Researcher: The target is a DinB family protein from an unclassified Lacihabitans, possibly just one domain of it: MNKNDTLIGIEKSFTVLIDGIHRLTEEQFAYISNPEKWSLAQMYEHICESSKKFFLANIKRCLDQRSGQIGGEKTLAGEWVMNNNGFPNKKVKMPEEFGVVIYKGKPKNEYLLEIEEILAAAKDLVELIHQDAGDYKSKHPVFGFLNAQEWFRNLEMHTRHHLIQMAELEALAAHV

The starting minibinder is: ETYEEMAIAAGDEFFNELLSYADEEDKKVIRKYQRIFRHTLPLDFFPPEFRAVLKRLKKRHPKAEMFKRLEDI

A model of the two together, with the target as the first chain:
Amino acid sequence: MNKNDTLIGIEKSFTVLIDGIHRLTEEQFAYISNPEKWSLAQMYEHICESSKKFFLANIKRCLDQRSGQIGGEKTLAGEWVMNNNGFPNKKVKMPEEFGVVIYKGKPKNEYLLEIEEILAAAKDLVELIHQDAGDYKSKHPVFGFLNAQEWFRNLEMHTRHHLIQMAELEALAAHV
Amino acid sequence: ETYEEMAIAAGDEFFNELLSYADEEDKKVIRKYQRIFRHTLPLDFFPPEFRAVLKRLKKRHPKAEMFKRLEDI
């Protein structure tokens, strides 16, 4: 892997999110069209929380060789996303019990700082990830054992996939 | 076998293992989130209620392999 293609993808997707913050009003950002869909604020909270506490955390576990193991297999689902470099083109639906709020969301400008921190962390880690031997792995509950590079790819896939959702939520909020 | 079927199977293995360590009160929370995450696959963050259960199970079963890997819960 001669280029930082994954970092470029991460930066591209988070740039779209930053542009959204500048474009959207607070009313559009907080708008919930129906009980089965997030607001944009909830989507941003999910992306920022998962990036910090799940993807970046597991990259660091692999690089620091802690809370994981040498070796281990991906699941069939894990093999699929790595072979396809992404998730299927299928909309993410929340269960009918979404009334139990998983994410509260915050004012839009709070996410600018969080996104800058996520991008800075990704940039700081890219050379360490490139040099990593890839034998130390942390377990993903669905994808199985992933090394630092695979976790980094997973962060890129996850963020890119949510841009489909962002476009839909923005369209639903357009009249607000 | 579709991606969705493969992801559900792997996620169910994860949740069934959690259930094997849990008392009846914690099982209610685990089953709740199993259903939620089954529809939102892949799993990519544990809400506070679910994390509290994971912390309790880890404290009770510190030598179980799945909780050794969850060091920073």

Modeller: All structures and binding effects here come from computation, not measurement.

Researcher: The first mutant changes the binder with E4L and E71R. E4 grazes the target's K90, and E71 hydrogen-bonds to its S67. What happens?

Modeller: The modelled interface deteriorates sharply, and no reliable pose emerges. An arginine near the target's R61 and R66 might be repelled, though E4L could also contribute.

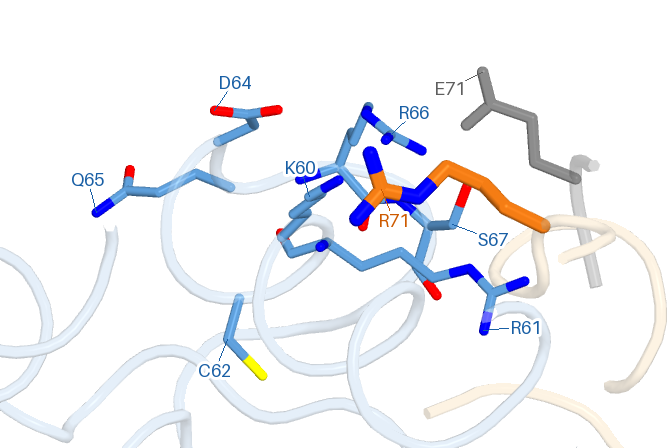
E71R overlaid on the earlier pose near target R61, R66 and S67, with the old side chain gray, the new one orange and target residues blue. Dashes in these pictures mark polar contacts in a single prediction; the text counts only contacts that most of the models share.

Researcher: Back on the starting design, what about Y3L, A7P and F45L? Y3 rests against target A77, W80, V81, P88 and F143, A7 brushes A77 and V142, and F45 contacts E49, S50, K53 and Y103.

Modeller: This is a far poorer predicted binder, with no trustworthy placement. Two aromatic rings go, and proline may disrupt the binder's first helix; any of these could be responsible.

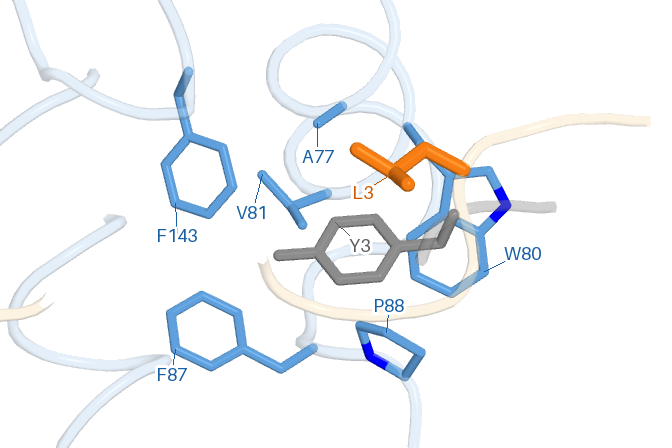
Y3L among target A77, W80, V81 and F143.

Researcher: And D44R, F46W and D72Y? D44 lies against target F54 and F55 and hydrogen-bonds to H158. Binder F46 just reaches target P141, and D72 forms a salt bridge with R61.

Modeller: The modelled interface deteriorates badly, leaving the pose uncertain. Two acids with polar partners are removed and all three side chains grow, so lost pairing and crowding are both plausible.

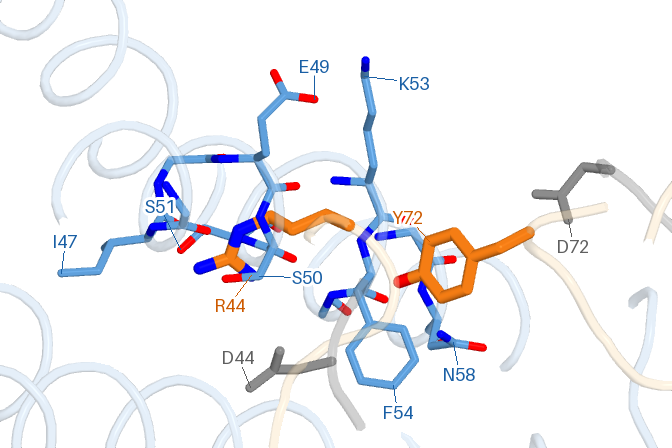
D44R and D72Y overlaid on the earlier pose near target H46, S50 and F54.

Researcher: Suppose the changes are D44P, F45Y and E71Y, at the positions facing target H158, K53 and S67 respectively.

Modeller: Predicted binding is about the same, so the starting design stays. P44 keeps the contact with F54 and F55 without the hydrogen bond, Y45 sits against target I102 and Y103, and Y71 against F54 and R61. Binder F37 gains target V142 as L43 loses it, and D72 adds a backbone hydrogen bond to R61. New contacts may offset the lost ones.

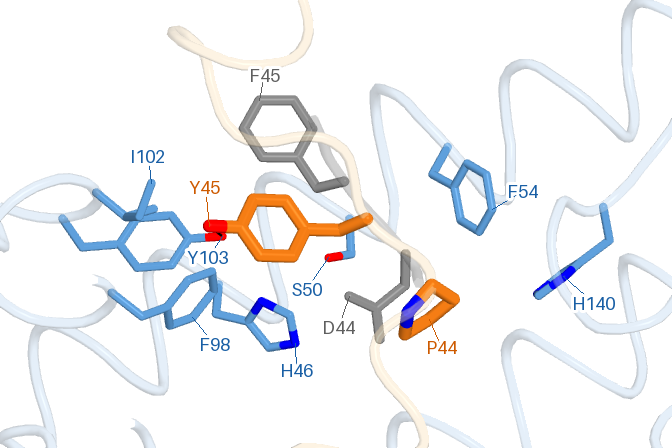
F45Y and D44P with target F54, I102 and Y103.

Researcher: Next are F14W, F45M and E71R. F14 leans on target P141, F45 on the patch around K53, and E71 on S67.

Modeller: That makes a much poorer predicted binder, without a dependable pose. Position 45 may need a ring, since tyrosine is tolerated in one combination, but E71R and the bulkier tryptophan are also suspects.

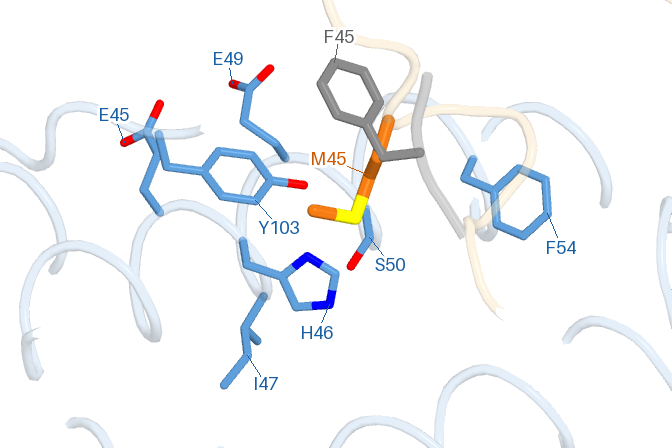
F45M overlaid on the earlier pose near target E49, S50 and Y103.

Researcher: How about Y3H with R69Q? Y3 occupies the patch around target W80, while R69 touches K139 and F145, close to the lysine's like charge.

Modeller: The modelled interface deteriorates greatly, and the binder cannot be placed with confidence. Glutamine ought to ease the repulsion, so I suspect the smaller, more polar histidine, though it is not tested alone.

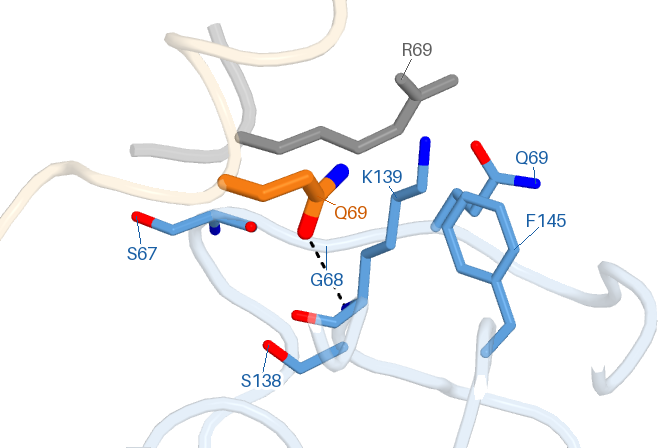
R69Q beside target K139 and F145.

Researcher: What do L43A and D44R do? L43 contacts target P141 and V142, and D44 has its hydrogen bond to H158.

Modeller: They give a far poorer predicted binder with no settled pose. Alanine offers less hydrophobic surface, and arginine may fit badly where the short acid sits.

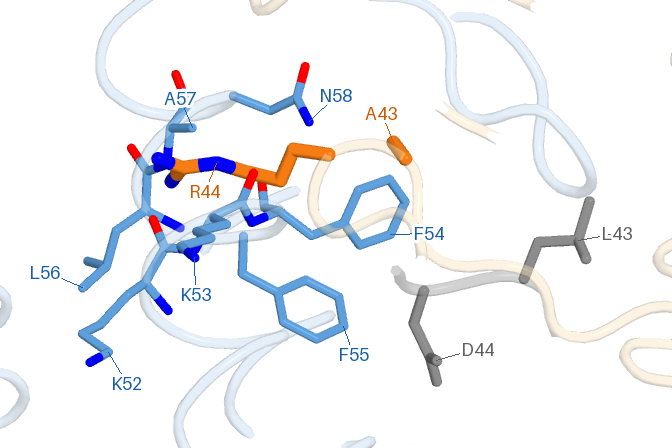
L43A and D44R overlaid on the earlier pose near target K53, F54 and F55.

Researcher: Take M6I, D44Q and F45L. M6 nestles against target L76, A77 and W80; the other two sit in the binder loop facing F54 and K53.

Modeller: The modelled interface deteriorates severely, with no credible pose. Isoleucine branches close to the backbone and may suit this helix poorly, but the loop also loses its charge at 44 and its ring at 45.

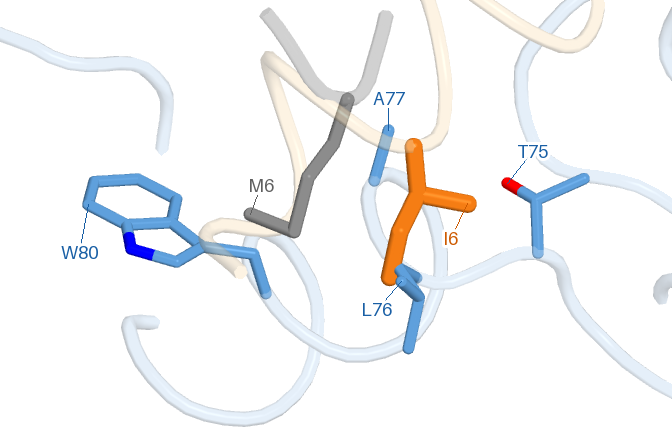
M6I overlaid on the earlier pose beside target L76, A77 and W80.

Researcher: And R35H with D44T? R35 makes a salt bridge to target E97, and D44 pairs with H158.

Modeller: The result is a much poorer predicted binder whose position is unresolved. Histidine is shorter than arginine and mostly neutral, while threonine lacks the carboxylate, so both pairings may suffer.

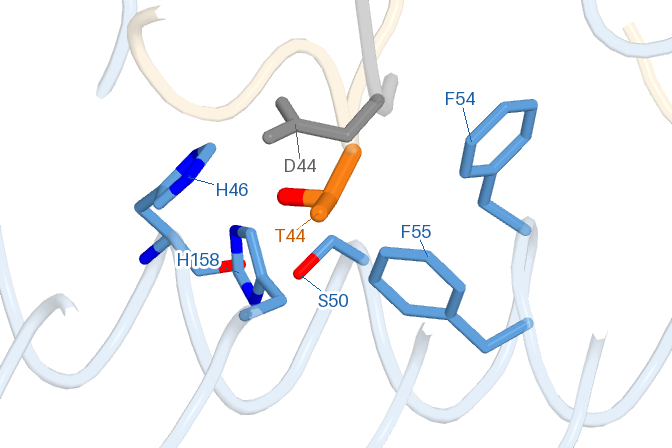
D44T overlaid on the earlier pose near target F54, F55 and H158.

Researcher: What about D44N and E71K, replacing the hydrogen-bond partners of target H158 and S67?

Modeller: The modelled interface deteriorates steeply, and no pose is convincing. Asparagine keeps nearly the same shape, which hints at charge. Lysine at 71 may be repelled, as arginine may be, whereas neutral tyrosine is tolerated in one combination.

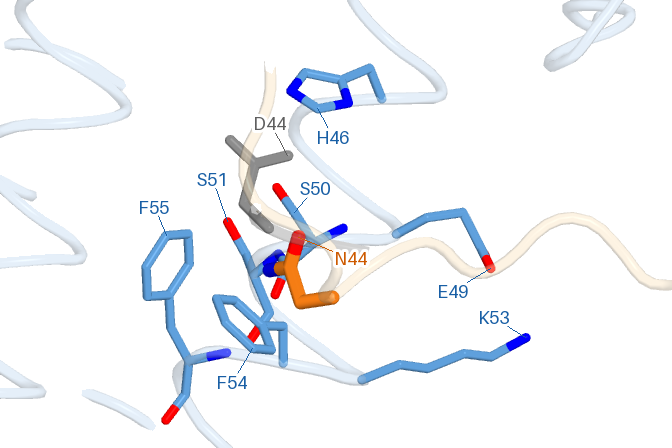
D44N overlaid on the earlier pose near target H46, S50 and F54.

Researcher: Now E1D and A7V. E1 only skims target L76, and A7 lightly meets A77 and V142.

Modeller: This mutant is a far poorer predicted binder and has no reliable pose. Such faint contacts do not explain that, although valine, like proline, may fit the helix less well than alanine.

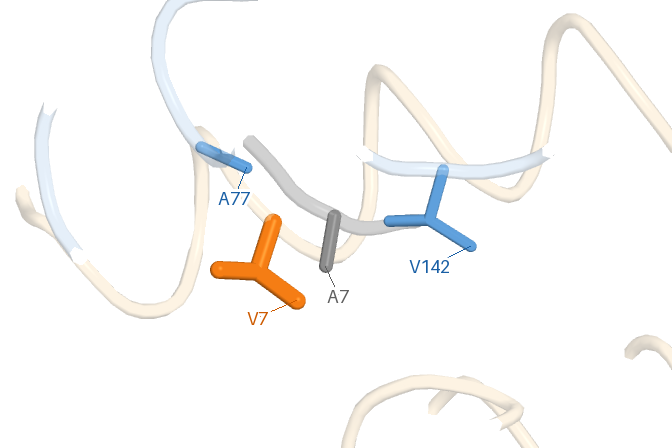
A7V next to target A77 and V142.

Researcher: Consider R35Y and H39M in the binder's second helix. R35 pairs with target E97, and H39 rests on P95.

Modeller: The modelled interface deteriorates heavily, with the placement left in doubt. Tyrosine cannot make the salt bridge, and methionine has no ring to lay against the proline. Either could matter.

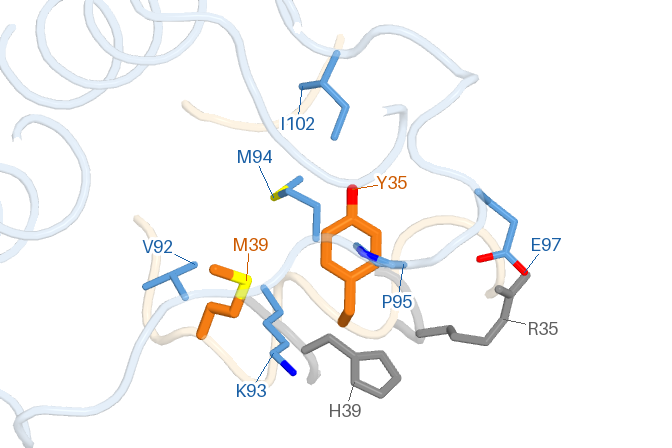
H39M and R35Y overlaid on the earlier pose near target P95 and E97.

Researcher: What of E65K, R69E and D72G? E65 has no lasting target contact, R69 lies by K139 and F145, and D72 is salt-bridged to R61.

Modeller: The modelled interface improves, and this becomes the best design so far. E69 keeps both contacts and forms a salt bridge with K139. K65 stays clear of the target, and G72 hardly reaches R61. Binder F37 picks up target V142, while L43 leaves P141 and V142. Turning repulsion into attraction is the likeliest reason, though the three changes arrive together.

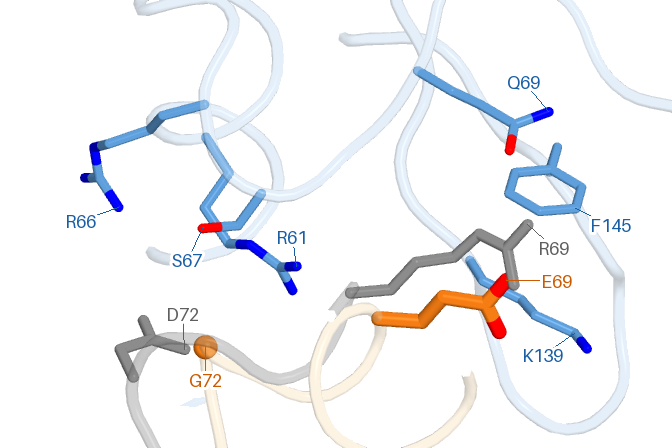
R69E and D72G with target R61, K139 and F145.

Researcher: On that new design, what do Y3S, I36P and E69R do? Y3 covers the patch around target W80, I36 touches F98, and E69 pairs with K139.

Modeller: They yield a much poorer predicted binder with no firm pose. Serine gives up the ring, proline may break the second helix, and arginine brings back the like charge.

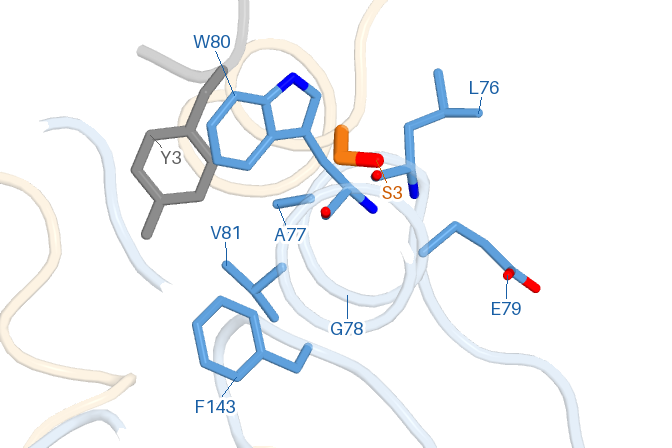
Y3S overlaid on the earlier pose near target W80, V81 and F143.

Researcher: And Y3T, D44H and E69K? Y3 and E69 have those same partners, while D44 now touches target F54 and hydrogen-bonds to H140.

Modeller: The modelled interface deteriorates drastically, and the pose is unreliable. Threonine probably covers too little of the hydrophobic patch, and lysine would face another lysine. The histidine's share is unclear.

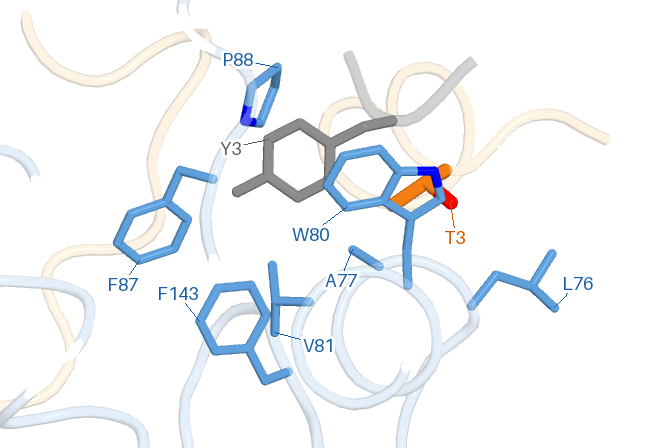
Y3T overlaid on the earlier pose near target W80, P88 and F143.

Researcher: How do M6L and P42E fare? M6 sits against target L76, A77 and W80, and P42 now contacts F87 and H161.

Modeller: This is a far better predicted binder, and both changes are carried forward. L6 keeps methionine's partners, while E42 hydrogen-bonds to target H46 and H162. The pose shifts: Y3 gains F87, and H39 trades P95 for F98 and a backbone hydrogen bond with K93, while R35 loses its bridge to E97. A carboxylate accepting hydrogen bonds from histidines plausibly drives the gain, but leucine may help too.

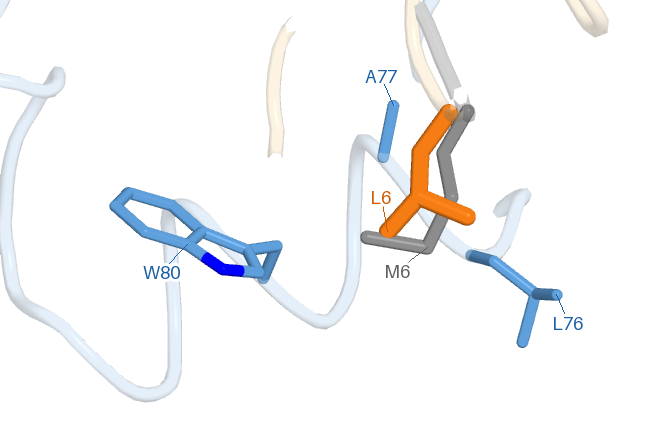
M6L against target L76, A77 and W80.

Researcher: From there, what about Y3W and L43Q? Y3 touches target A77, W80, V81, F87, P88 and F143, and L43 is back on P141 and V142.

Modeller: Relative to the best design so far, the modelled interface deteriorates sharply, with no believable pose. Tryptophan may be too large for a site that fits tyrosine, and glutamine puts a polar group against nonpolar residues.

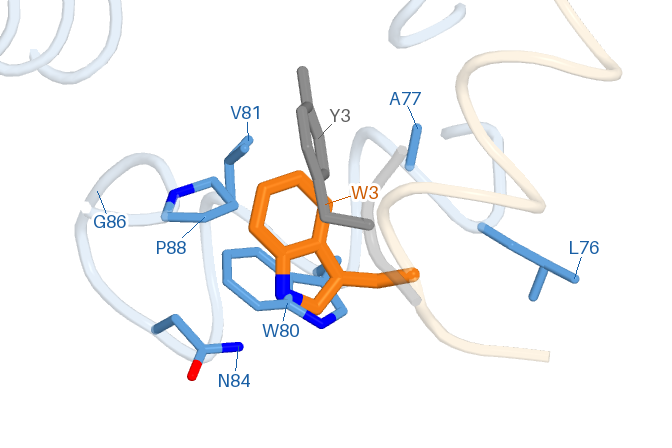
Y3W overlaid on the earlier pose near target W80, V81 and P88.

Researcher: And A9K with P47D? A9 makes no consistent target contact, and P47 lies against I102.

Modeller: The modelled interface improves, and both changes stay. Neither new residue holds a steady contact, but the pose moves again. Binder E4 meets target K90, R35 regains E97, and H39 returns to P95, giving up K93 and F98; T40 loses P95. The effect may be indirect, perhaps through a loop freed of proline, but the contacts leave it unexplained.

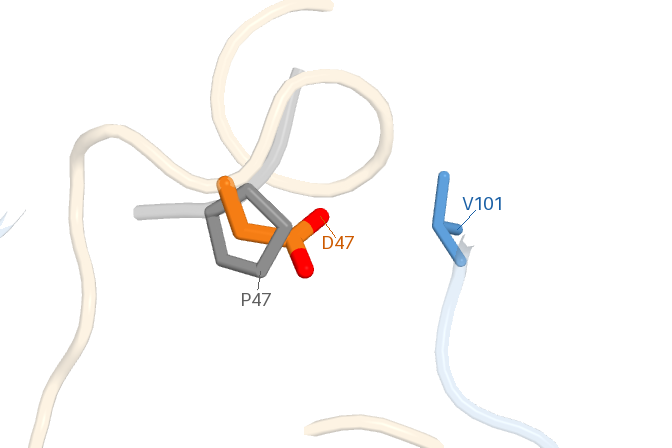
P47D near target V101, with the old binder overlaid on the new pose.

Researcher: Which design is best overall?

Modeller: That one, a far better predicted binder than the start, with a confidently modelled interface. It carries M6L, A9K, P42E, P47D, E65K, R69E and D72G: ETYEELAIKAGDEFFNELLSYADEEDKKVIRKYQRIFRHTLELDFFDPEFRAVLKRLKKRHPKAKMFKELEGI

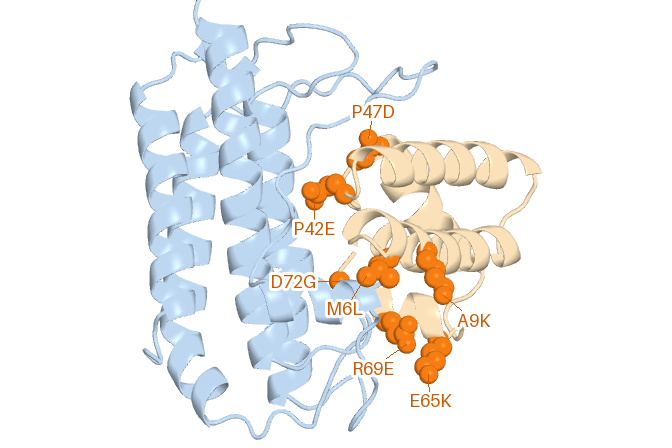
The whole final complex, with the target pale blue, the binder pale orange and side chains that differ from the start as orange spheres.

Researcher: So what does this target want from a binder?

Modeller: The predictions favor hydrophobic cover of the target surface around W80 and F143, using tyrosine at binder position 3 and leucine at 6. Binder A10, F14, F37 and L43 extend that cover over target P141 and V142. They also favor acids facing the target's histidines: E42 ends up hydrogen-bonded to H46, H158 and H162, and D44 to H46. Beside them, the rings of binder F45 and F46 settle against target F54 and the E49, S50 and K53 patch, respectively. Around the edge, complementary charges are preferred, with binder R35 facing target E97, E69 by K139, and E71 by R61 and R66.

The predictions argue against positive charge at binder 69 or 71, replacing Y3, losing the ring at 45, small or polar residues at 43, and proline within the first two helices. Most replacements of D44 also appear in poorer predicted binders, proline being the exception. Every mutant combines several changes, so each of these single-position preferences remains an inference.